Engineer: The target is a PadR family transcriptional regulator from the DPANN group, possibly a single domain of it. Its site combines helices, strands and loops, and the binder is a 90-residue helical minibinder.

Target: MENKKQNSRSRGRPEYSIIRERITDILYFNGPTHGYNIYKIYRELFGKVTARVIYYHLKKGLSKGIFKIAKIEKQKGEFSWGTEAEHIYYELTERATPAADPKIRNYIENIKQKKLESKEK

Starting binder: GKEKFGKKLLKEFRKRLQRYLEKNLQLLKLTYEEFFELIADSVYYKYKKIIDEYLEFESEEEEEEFKDEFFKKVEEIMKEVFEEAKRENQ

Co-folded model of the target and the binder:
Amino acid sequence: MENKKQNSRSRGRPEYSIIRERITDILYFNGPTHGYNIYKIYRELFGKVTARVIYYHLKKGLSKGIFKIAKIEKQKGEFSWGTEAEHIYYELTERATPAADPKIRNYIENIKQKKLESKEK
Amino acid sequence: GKEKFGKKLLKEFRKRLQRYLEKNLQLLKLTYEEFFELIADSVYYKYKKIIDEYLEFESEEEEEEFKDEFFKKVEEIMKEVFEEAKRENQ
Repeated sequence: MENKKQNSRSRGRPEYSIIRERITDILYFNGPTHGYNIYKIYRELFGKVTARVIYYHLKKGLSKGIFKIAKIEKQKGEFSWGTEAEHIYYELTERATPAADPKIRNYIENIKQKKLESKEK
Repeated sequence: GKEKFGKKLLKEFRKRLQRYLEKNLQLLKLTYEEFFELIADSVYYKYKKIIDEYLEFESEEEEEEFKDEFFKKVEEIMKEVFEEAKRENQ
């Protein structure tokens, strides 16, 4: 039986992606969130990235089974693109292997602490 | 081919976005970044689904190149249309 991925390098695409690994860590430490929020966190931490690259890797993670859609939030009314406004929330599956990068952990824990302080005050 | 399909989608997207803003002038009070945050998930999800459903790529490299170029133009259109609408409704 032939290995469909035996020559993945010859097809011009590496299996590993640092961007997707970082997205994995963002989801690991943050918990489920939507694509634009992942992009904002990534941009703040690592700079030079476009939203389209983040969305591409979210799709790749879905197709590889590393990510799954946790929920789709729809709102009626004037904010709908098409029929309804949608936020697509992503989360990790058990197939994900977070690198647990301390830079990502620390940043996300800091954001969470700031939000908690905001609500209390 | 694929190029003509992409150009048709972009033309339809531009018209759809223009009509959306015409019907929702209150959105023009937002900054572009706030507007992008509001609709980006929907736009990317919708057009990725359409491309995946209707186009077949001979390699992952071809797919990546096509989608990168397509969504680059989507983002350009979003900015152009939003800023044009803002100017017209000052």

Analyst: All structures and binding effects here are computed estimates that only experiments could confirm.

Engineer: Binder Tyr44 rests against target Arg52 and Tyr55, while binder Glu64 has no stable contact. Does Tyr44Ile/Glu64Lys compromise recognition?

Analyst: Yes, predicted recognition is compromised. No reliable binding arrangement emerges, and either mutation could be responsible.

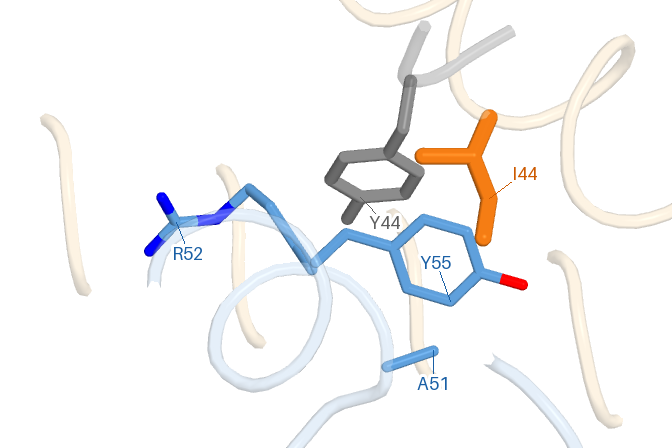
Tyr44Ile near target Ala51, Arg52 and Tyr55, with the old side chain gray, the new one orange and target residues blue. Throughout, dashed lines are the polar contacts of just the one model drawn; the text goes by what most predictions agree on, which may be fewer bonds.

Engineer: Binder Asp41 hydrogen-bonds to target His34, Tyr55 and the backbones of Tyr36 and Ile88. How does Asp41Trp affect recognition?

Analyst: Predicted recognition suffers. The binder's placement becomes uncertain, probably because a bulky indole cannot reproduce that polar network.

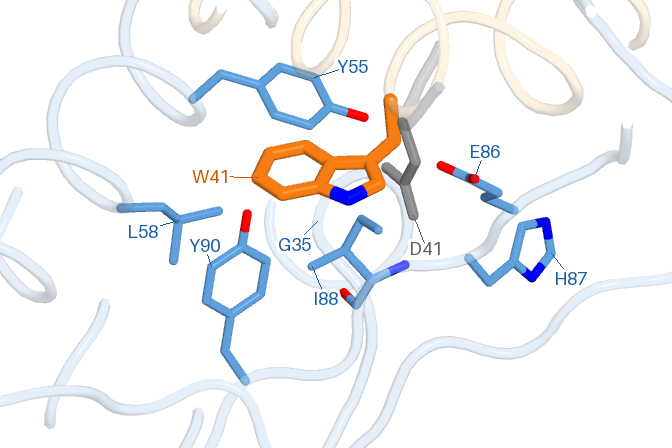
Asp41Trp overlaid on the earlier pose, near target Gly35, Tyr55 and Ile88.

Engineer: Binder Glu37 touches target Tyr36 and pairs with Lys40; binder Glu60 pairs with target Lys60. Is Glu37Ala/Glu60Ala likely to reinforce the interaction?

Analyst: No, it is predicted to undermine it. The complex is poorly defined, perhaps because both salt bridges disappear together.

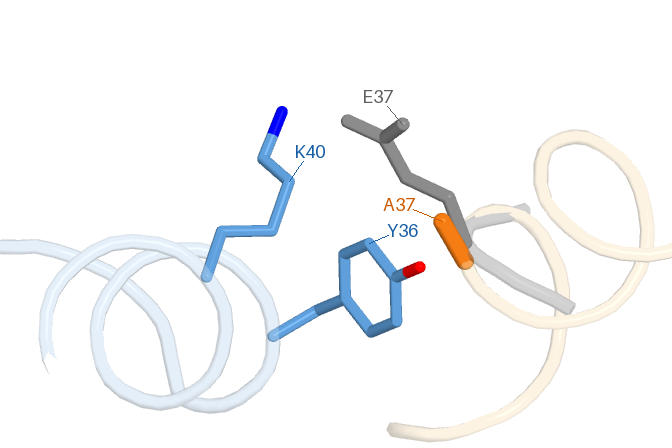
Glu37Ala overlaid on the earlier pose, near target Tyr36 and Lys40.

Engineer: Binder Phe13 lies against target Trp81, which binder Lys46 only grazes. Does Phe13Ile/Lys46Val reduce affinity?

Analyst: No, predicted affinity stays about level. Ile13 just brushes target Trp81, Val46 has no lasting contact, and binder Asp41 gains a hydrogen bond to target His87. Neither mutation is kept.

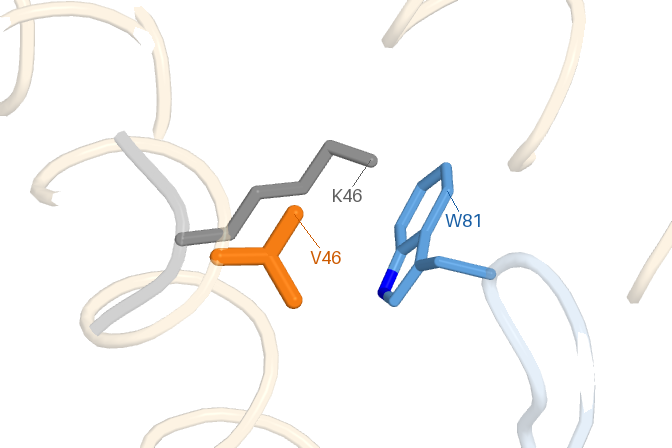
Lys46Val near target Trp81.

Engineer: Is Tyr44Asn, replacing the ring against target Arg52 and Tyr55, neutral for binding?

Analyst: No, it is predicted to be detrimental. The binder has no convincing placement; asparagine may be too short to cover that surface.

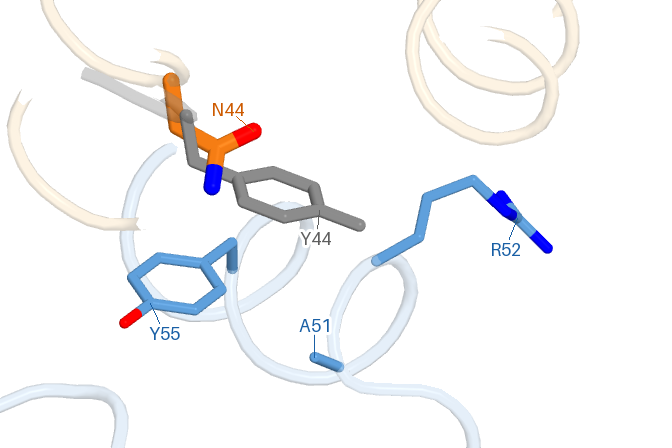
Tyr44Asn near target Ala51, Arg52 and Tyr55.

Engineer: Binder Glu63 has no consistent target contact. Does Glu63Lys compromise recognition?

Analyst: Yes, modelled recognition is compromised, and the binding geometry becomes uncertain. Direct contacts don't explain this, though nearby target lysines might repel the added positive charge.

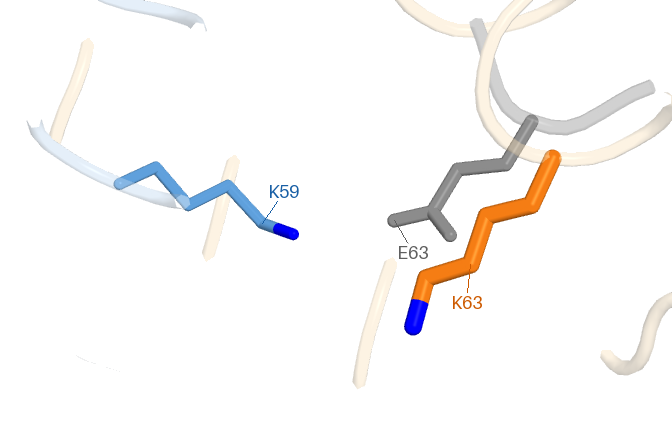
Glu63Lys near target Lys59.

Engineer: What does Glu60Asp, shortening the partner of target Lys60, do to recognition?

Analyst: Predicted recognition looks essentially the same, so it isn't retained. Asp60 hardly reaches that lysine, while binder Glu75 now touches target Arg52, possibly compensating.

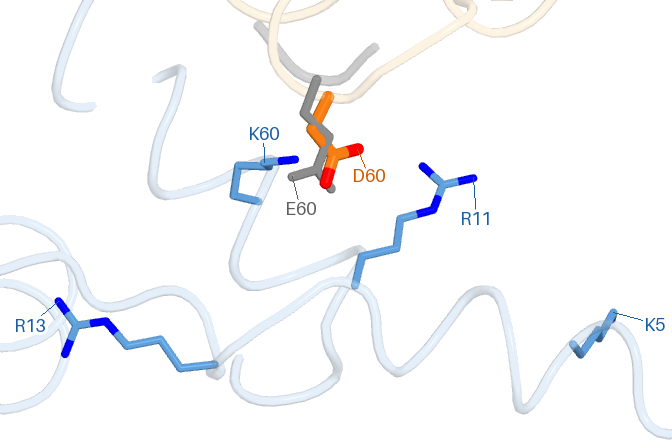
Glu60Asp near target Arg11, Arg13 and Lys60.

Engineer: Binder Glu33 hydrogen-bonds to target Tyr36 and forms a salt bridge with Arg43. Is Glu33Asn likely to reinforce the interaction?

Analyst: No, the predicted interaction is undermined, with no dependable pose. A shorter, uncharged side chain presumably serves those partners poorly. The starting design remains the running best.

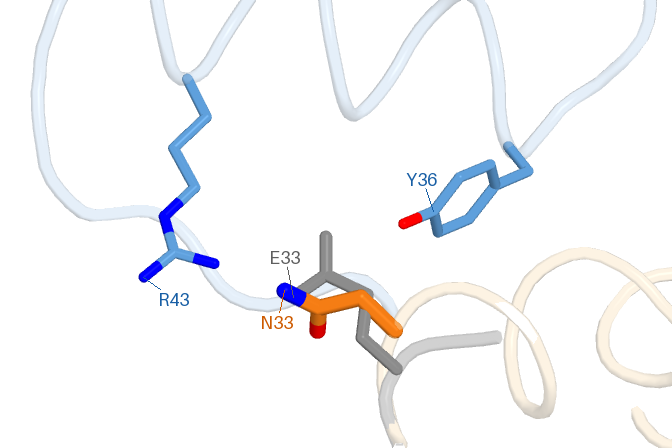
Glu33Asn near target Tyr36 and Arg43.

Engineer: Binder Glu64 lacks a steady partner. Does Glu64Tyr reduce affinity?

Analyst: No, it raises predicted affinity greatly and becomes the running best. Tyr64 settles against target Tyr56, suggesting useful aromatic packing. Binder Lys48 also reaches target Tyr55, and binder Glu75 forms a salt bridge with target Arg52.

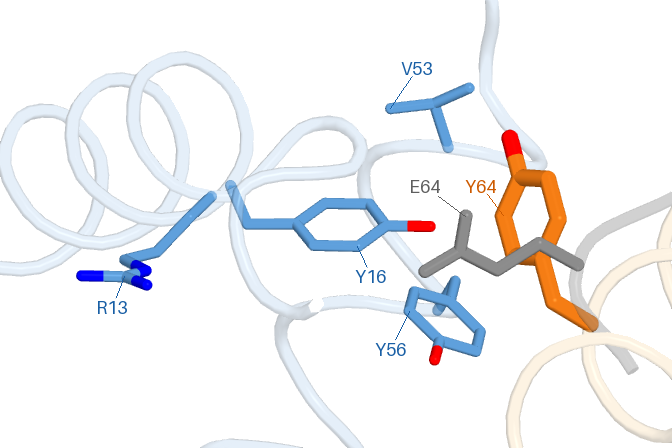
Glu64Tyr near target Tyr16, Val53 and Tyr56.

Engineer: Binder Asp41 now also hydrogen-bonds to the target's Gly35 backbone, and binder Lys72 leans on target Arg52. Is Asp41Ile/Lys72Asp neutral?

Analyst: No, it is predicted to be severely detrimental. No clear complex emerges. Isoleucine's side chain cannot hydrogen-bond, a plausible cause, although Lys72Asp may contribute.

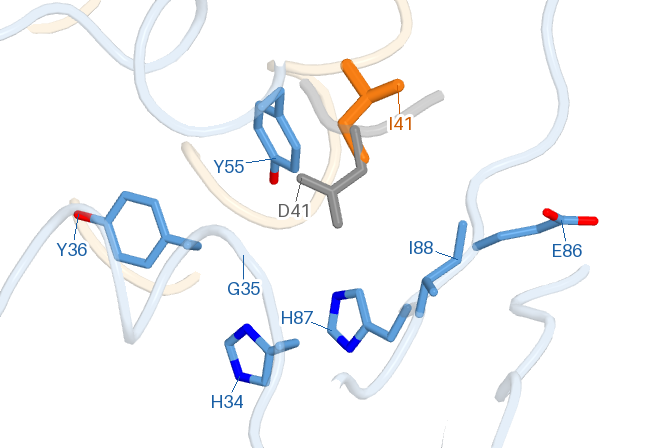
Asp41Ile near target His34, Gly35 and Tyr55.

Engineer: Binder Asp68 lies against target Arg52 in a salt bridge. Does Asp68Met compromise recognition?

Analyst: No, predicted recognition improves, and it joins Glu64Tyr in the running best. Met68 contacts target Arg52, Val53 and Tyr56, and binder Lys67 also meets that tyrosine. Broader nonpolar packing apparently outweighs the lost charge pair.

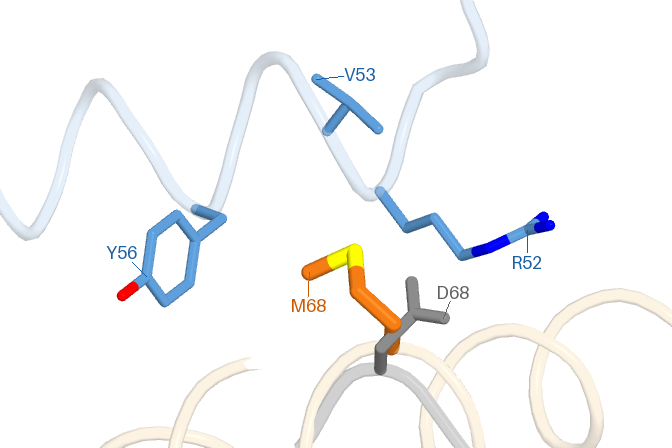
Asp68Met near target Arg52, Val53 and Tyr56.

Engineer: Binder Tyr45 covers target Ile69 and Ile88, both in strands. How does Tyr45Val affect recognition?

Analyst: Computed recognition suffers. Val45 reaches only Ile88, probably being too small to span both. Three binder contacts elsewhere also go: Leu27 with target Phe79, Asp41 with the target's Gly35 backbone, and Glu63 with target Lys60.

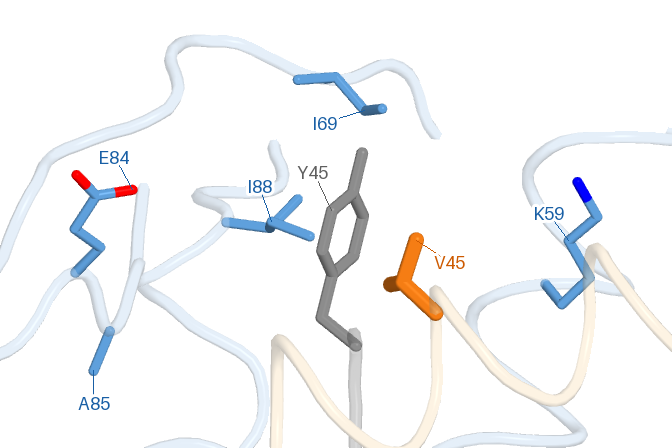
Tyr45Val near target Ile69 and Ile88.

Engineer: Is Tyr44Trp, enlarging the ring against target Arg52 and Tyr55, likely to reinforce the interaction?

Analyst: No, it is expected to undermine it. Trp44 keeps both partners, but binder Lys48 loses target Tyr55, so the larger ring may crowd its neighbour.

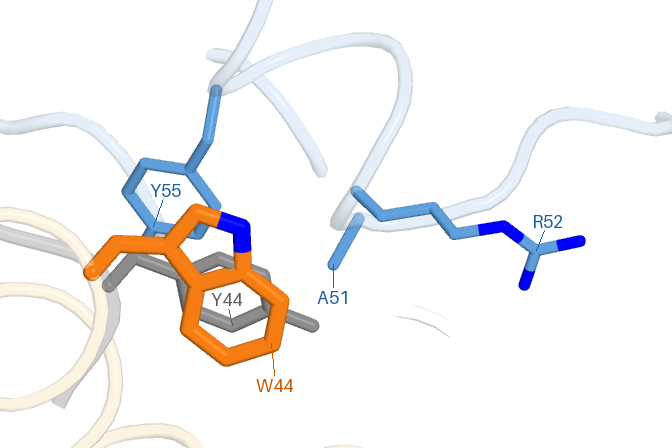
Tyr44Trp near target Ala51, Arg52 and Tyr55.

Engineer: Binder Leu17 and Leu27 touch target Trp81 and Phe79, respectively. Does Leu17Trp/Leu27Asn reduce affinity?

Analyst: Yes, predicted affinity falls. Neither replacement holds a target contact, and binder Lys48 leaves target Tyr55. Lost hydrophobic packing is a likely reason, but the mutations' effects cannot be separated.

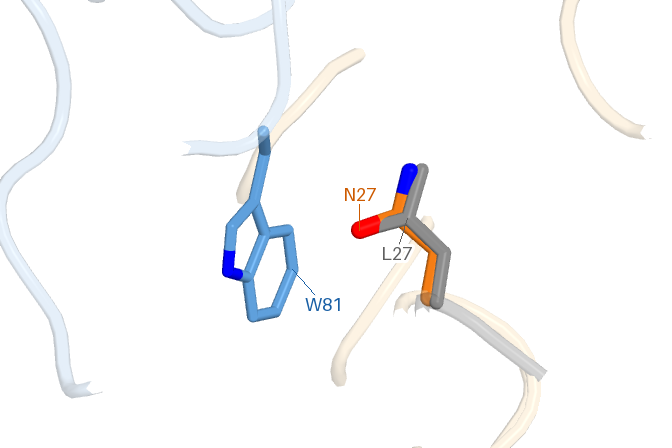
Leu27Asn near target Trp81, with the old binder overlaid on the new pose.

Engineer: Binder Tyr20 contacts target Phe79 and Trp81 and hydrogen-bonds to the former's backbone; binder Asp41 holds its polar network. Is Tyr20His/Asp41Leu neutral?

Analyst: No, predicted binding is far worse. The binder cannot be placed reliably, as with the other Asp41 replacements. That points to the lost carboxylate without excluding a role for Tyr20His.

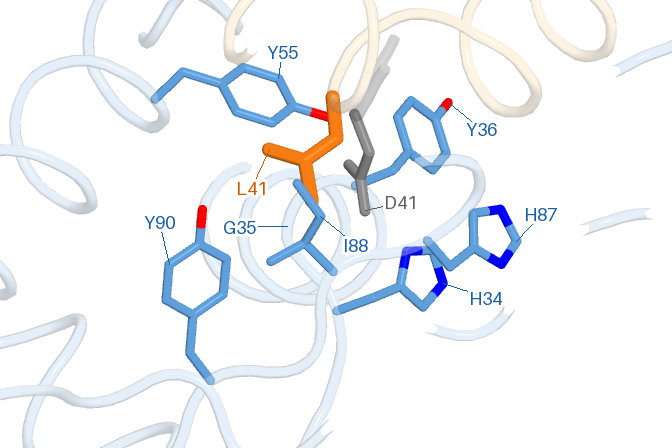
Asp41Leu overlaid on the earlier pose, near target His34, Tyr55 and Ile88.

Engineer: Does Tyr44Gln, removing the ring beside target Arg52 and Tyr55, compromise recognition?

Analyst: No, predicted recognition is about unchanged, and the running best stands. Gln44 keeps target Tyr55, though binder Lys48 loses it. Glutamine may have enough reach without excess bulk, but unlike asparagine it also has binder Tyr64 and Met68 for support.

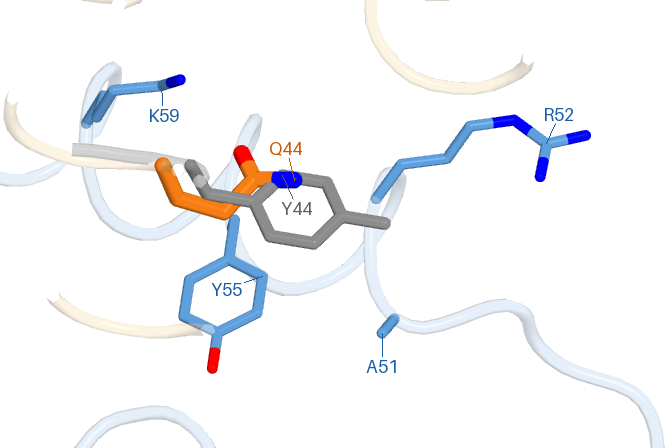
Tyr44Gln near target Arg52, Tyr55 and Lys59.

Engineer: Binder Ile39 meets target Trp81, and binder Ala40 meets target Tyr55. Is Ile39Tyr/Ala40Met likely to reinforce the interaction?

Analyst: No, predicted binding is left much as is, and neither is kept. The binder shifts, with Tyr39 against target Phe79 and Glu86, and Met40 against target Tyr55. Binder Asp41 gains polar links to target Lys59 and Tyr90, but binder Glu33 and Glu37 lose their salt bridges and Leu27 its packing. These changes seem to cancel.

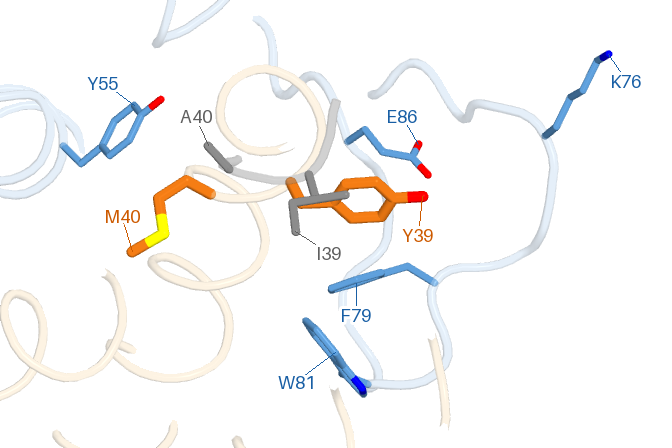
Ile39Tyr/Ala40Met near target Tyr55, Phe79, Trp81 and Glu86.

Engineer: Binder Glu37 contacts target Tyr36 and Lys40, while binder Lys48 lies along target Tyr55, Tyr56 and Lys59. Does Glu37Gly/Lys48Leu reduce affinity?

Analyst: No, predicted affinity rises greatly, and both are carried forward. Gly37's backbone hydrogen-bonds to target His87, Leu48 sits against target Tyr55 and Lys59, and binder Tyr44 gains target Ala51. The binder gives up Leu27's contact with target Phe79 and hydrogen bonds from Glu33 and the Asp41 backbone. Glycine may allow a closer approach and leucine may relieve repulsion from target Lys59, but neither can be credited alone.

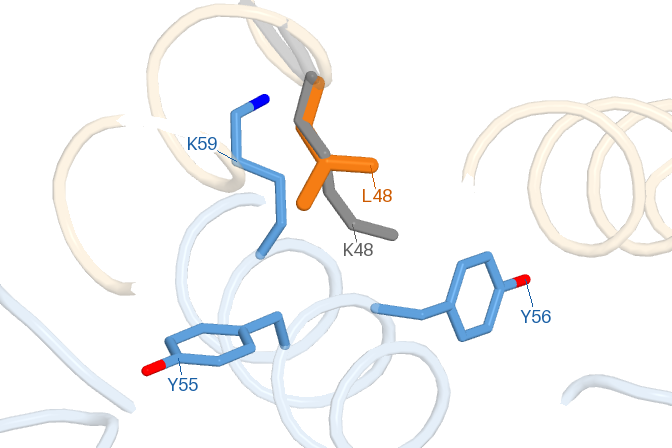
Lys48Leu near target Tyr55, Tyr56 and Lys59, with the old binder overlaid on the new pose.

Engineer: Which variant is best overall?

Analyst: Glu37Gly/Lys48Leu/Glu64Tyr/Asp68Met, whose interface is confidently modelled and whose predicted binding is far better than the start's.

Its sequence: GKEKFGKKLLKEFRKRLQRYLEKNLQLLKLTYEEFFGLIADSVYYKYLKIIDEYLEFESEEEEYEFKMEFFKKVEEIMKEVFEEAKRENQ

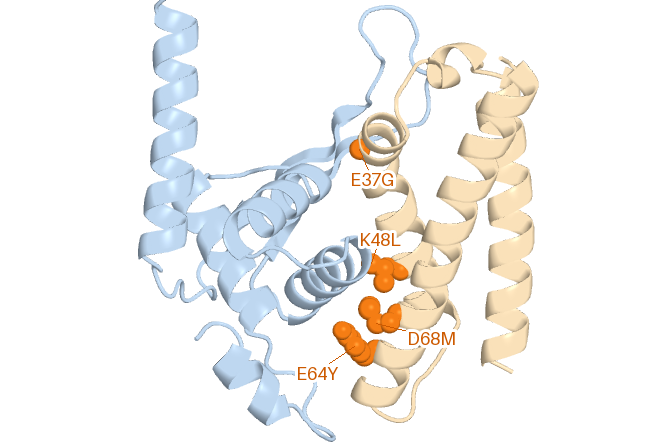
The final complex, with the target pale blue, the binder pale orange and side chains differing from the start as orange spheres.

Engineer: What does this target want from a binder?

Analyst: The predictions favor an interface carried by the binder's third and fourth helices. On the third, they favor Asp41 hydrogen-bonding to target His34, Tyr55 and nearby backbone, and a large side chain like Tyr45 across target Ile69 and Ile88. Binder position 44 suits tyrosine or, in a later variant, glutamine, and Gly37 and Leu48 are favored as a pair. On the fourth, they favor aromatic Tyr64 and flexible, nonpolar Met68 around target Tyr56.

In the binder, they disfavor hydrophobic replacements for Asp41, asparagine or tryptophan at 44, valine at 45, asparagine at 33, lysine at 63, and losing the packing of Leu17 and Leu27 together. Salt bridges appear tradeable where new contacts replace them.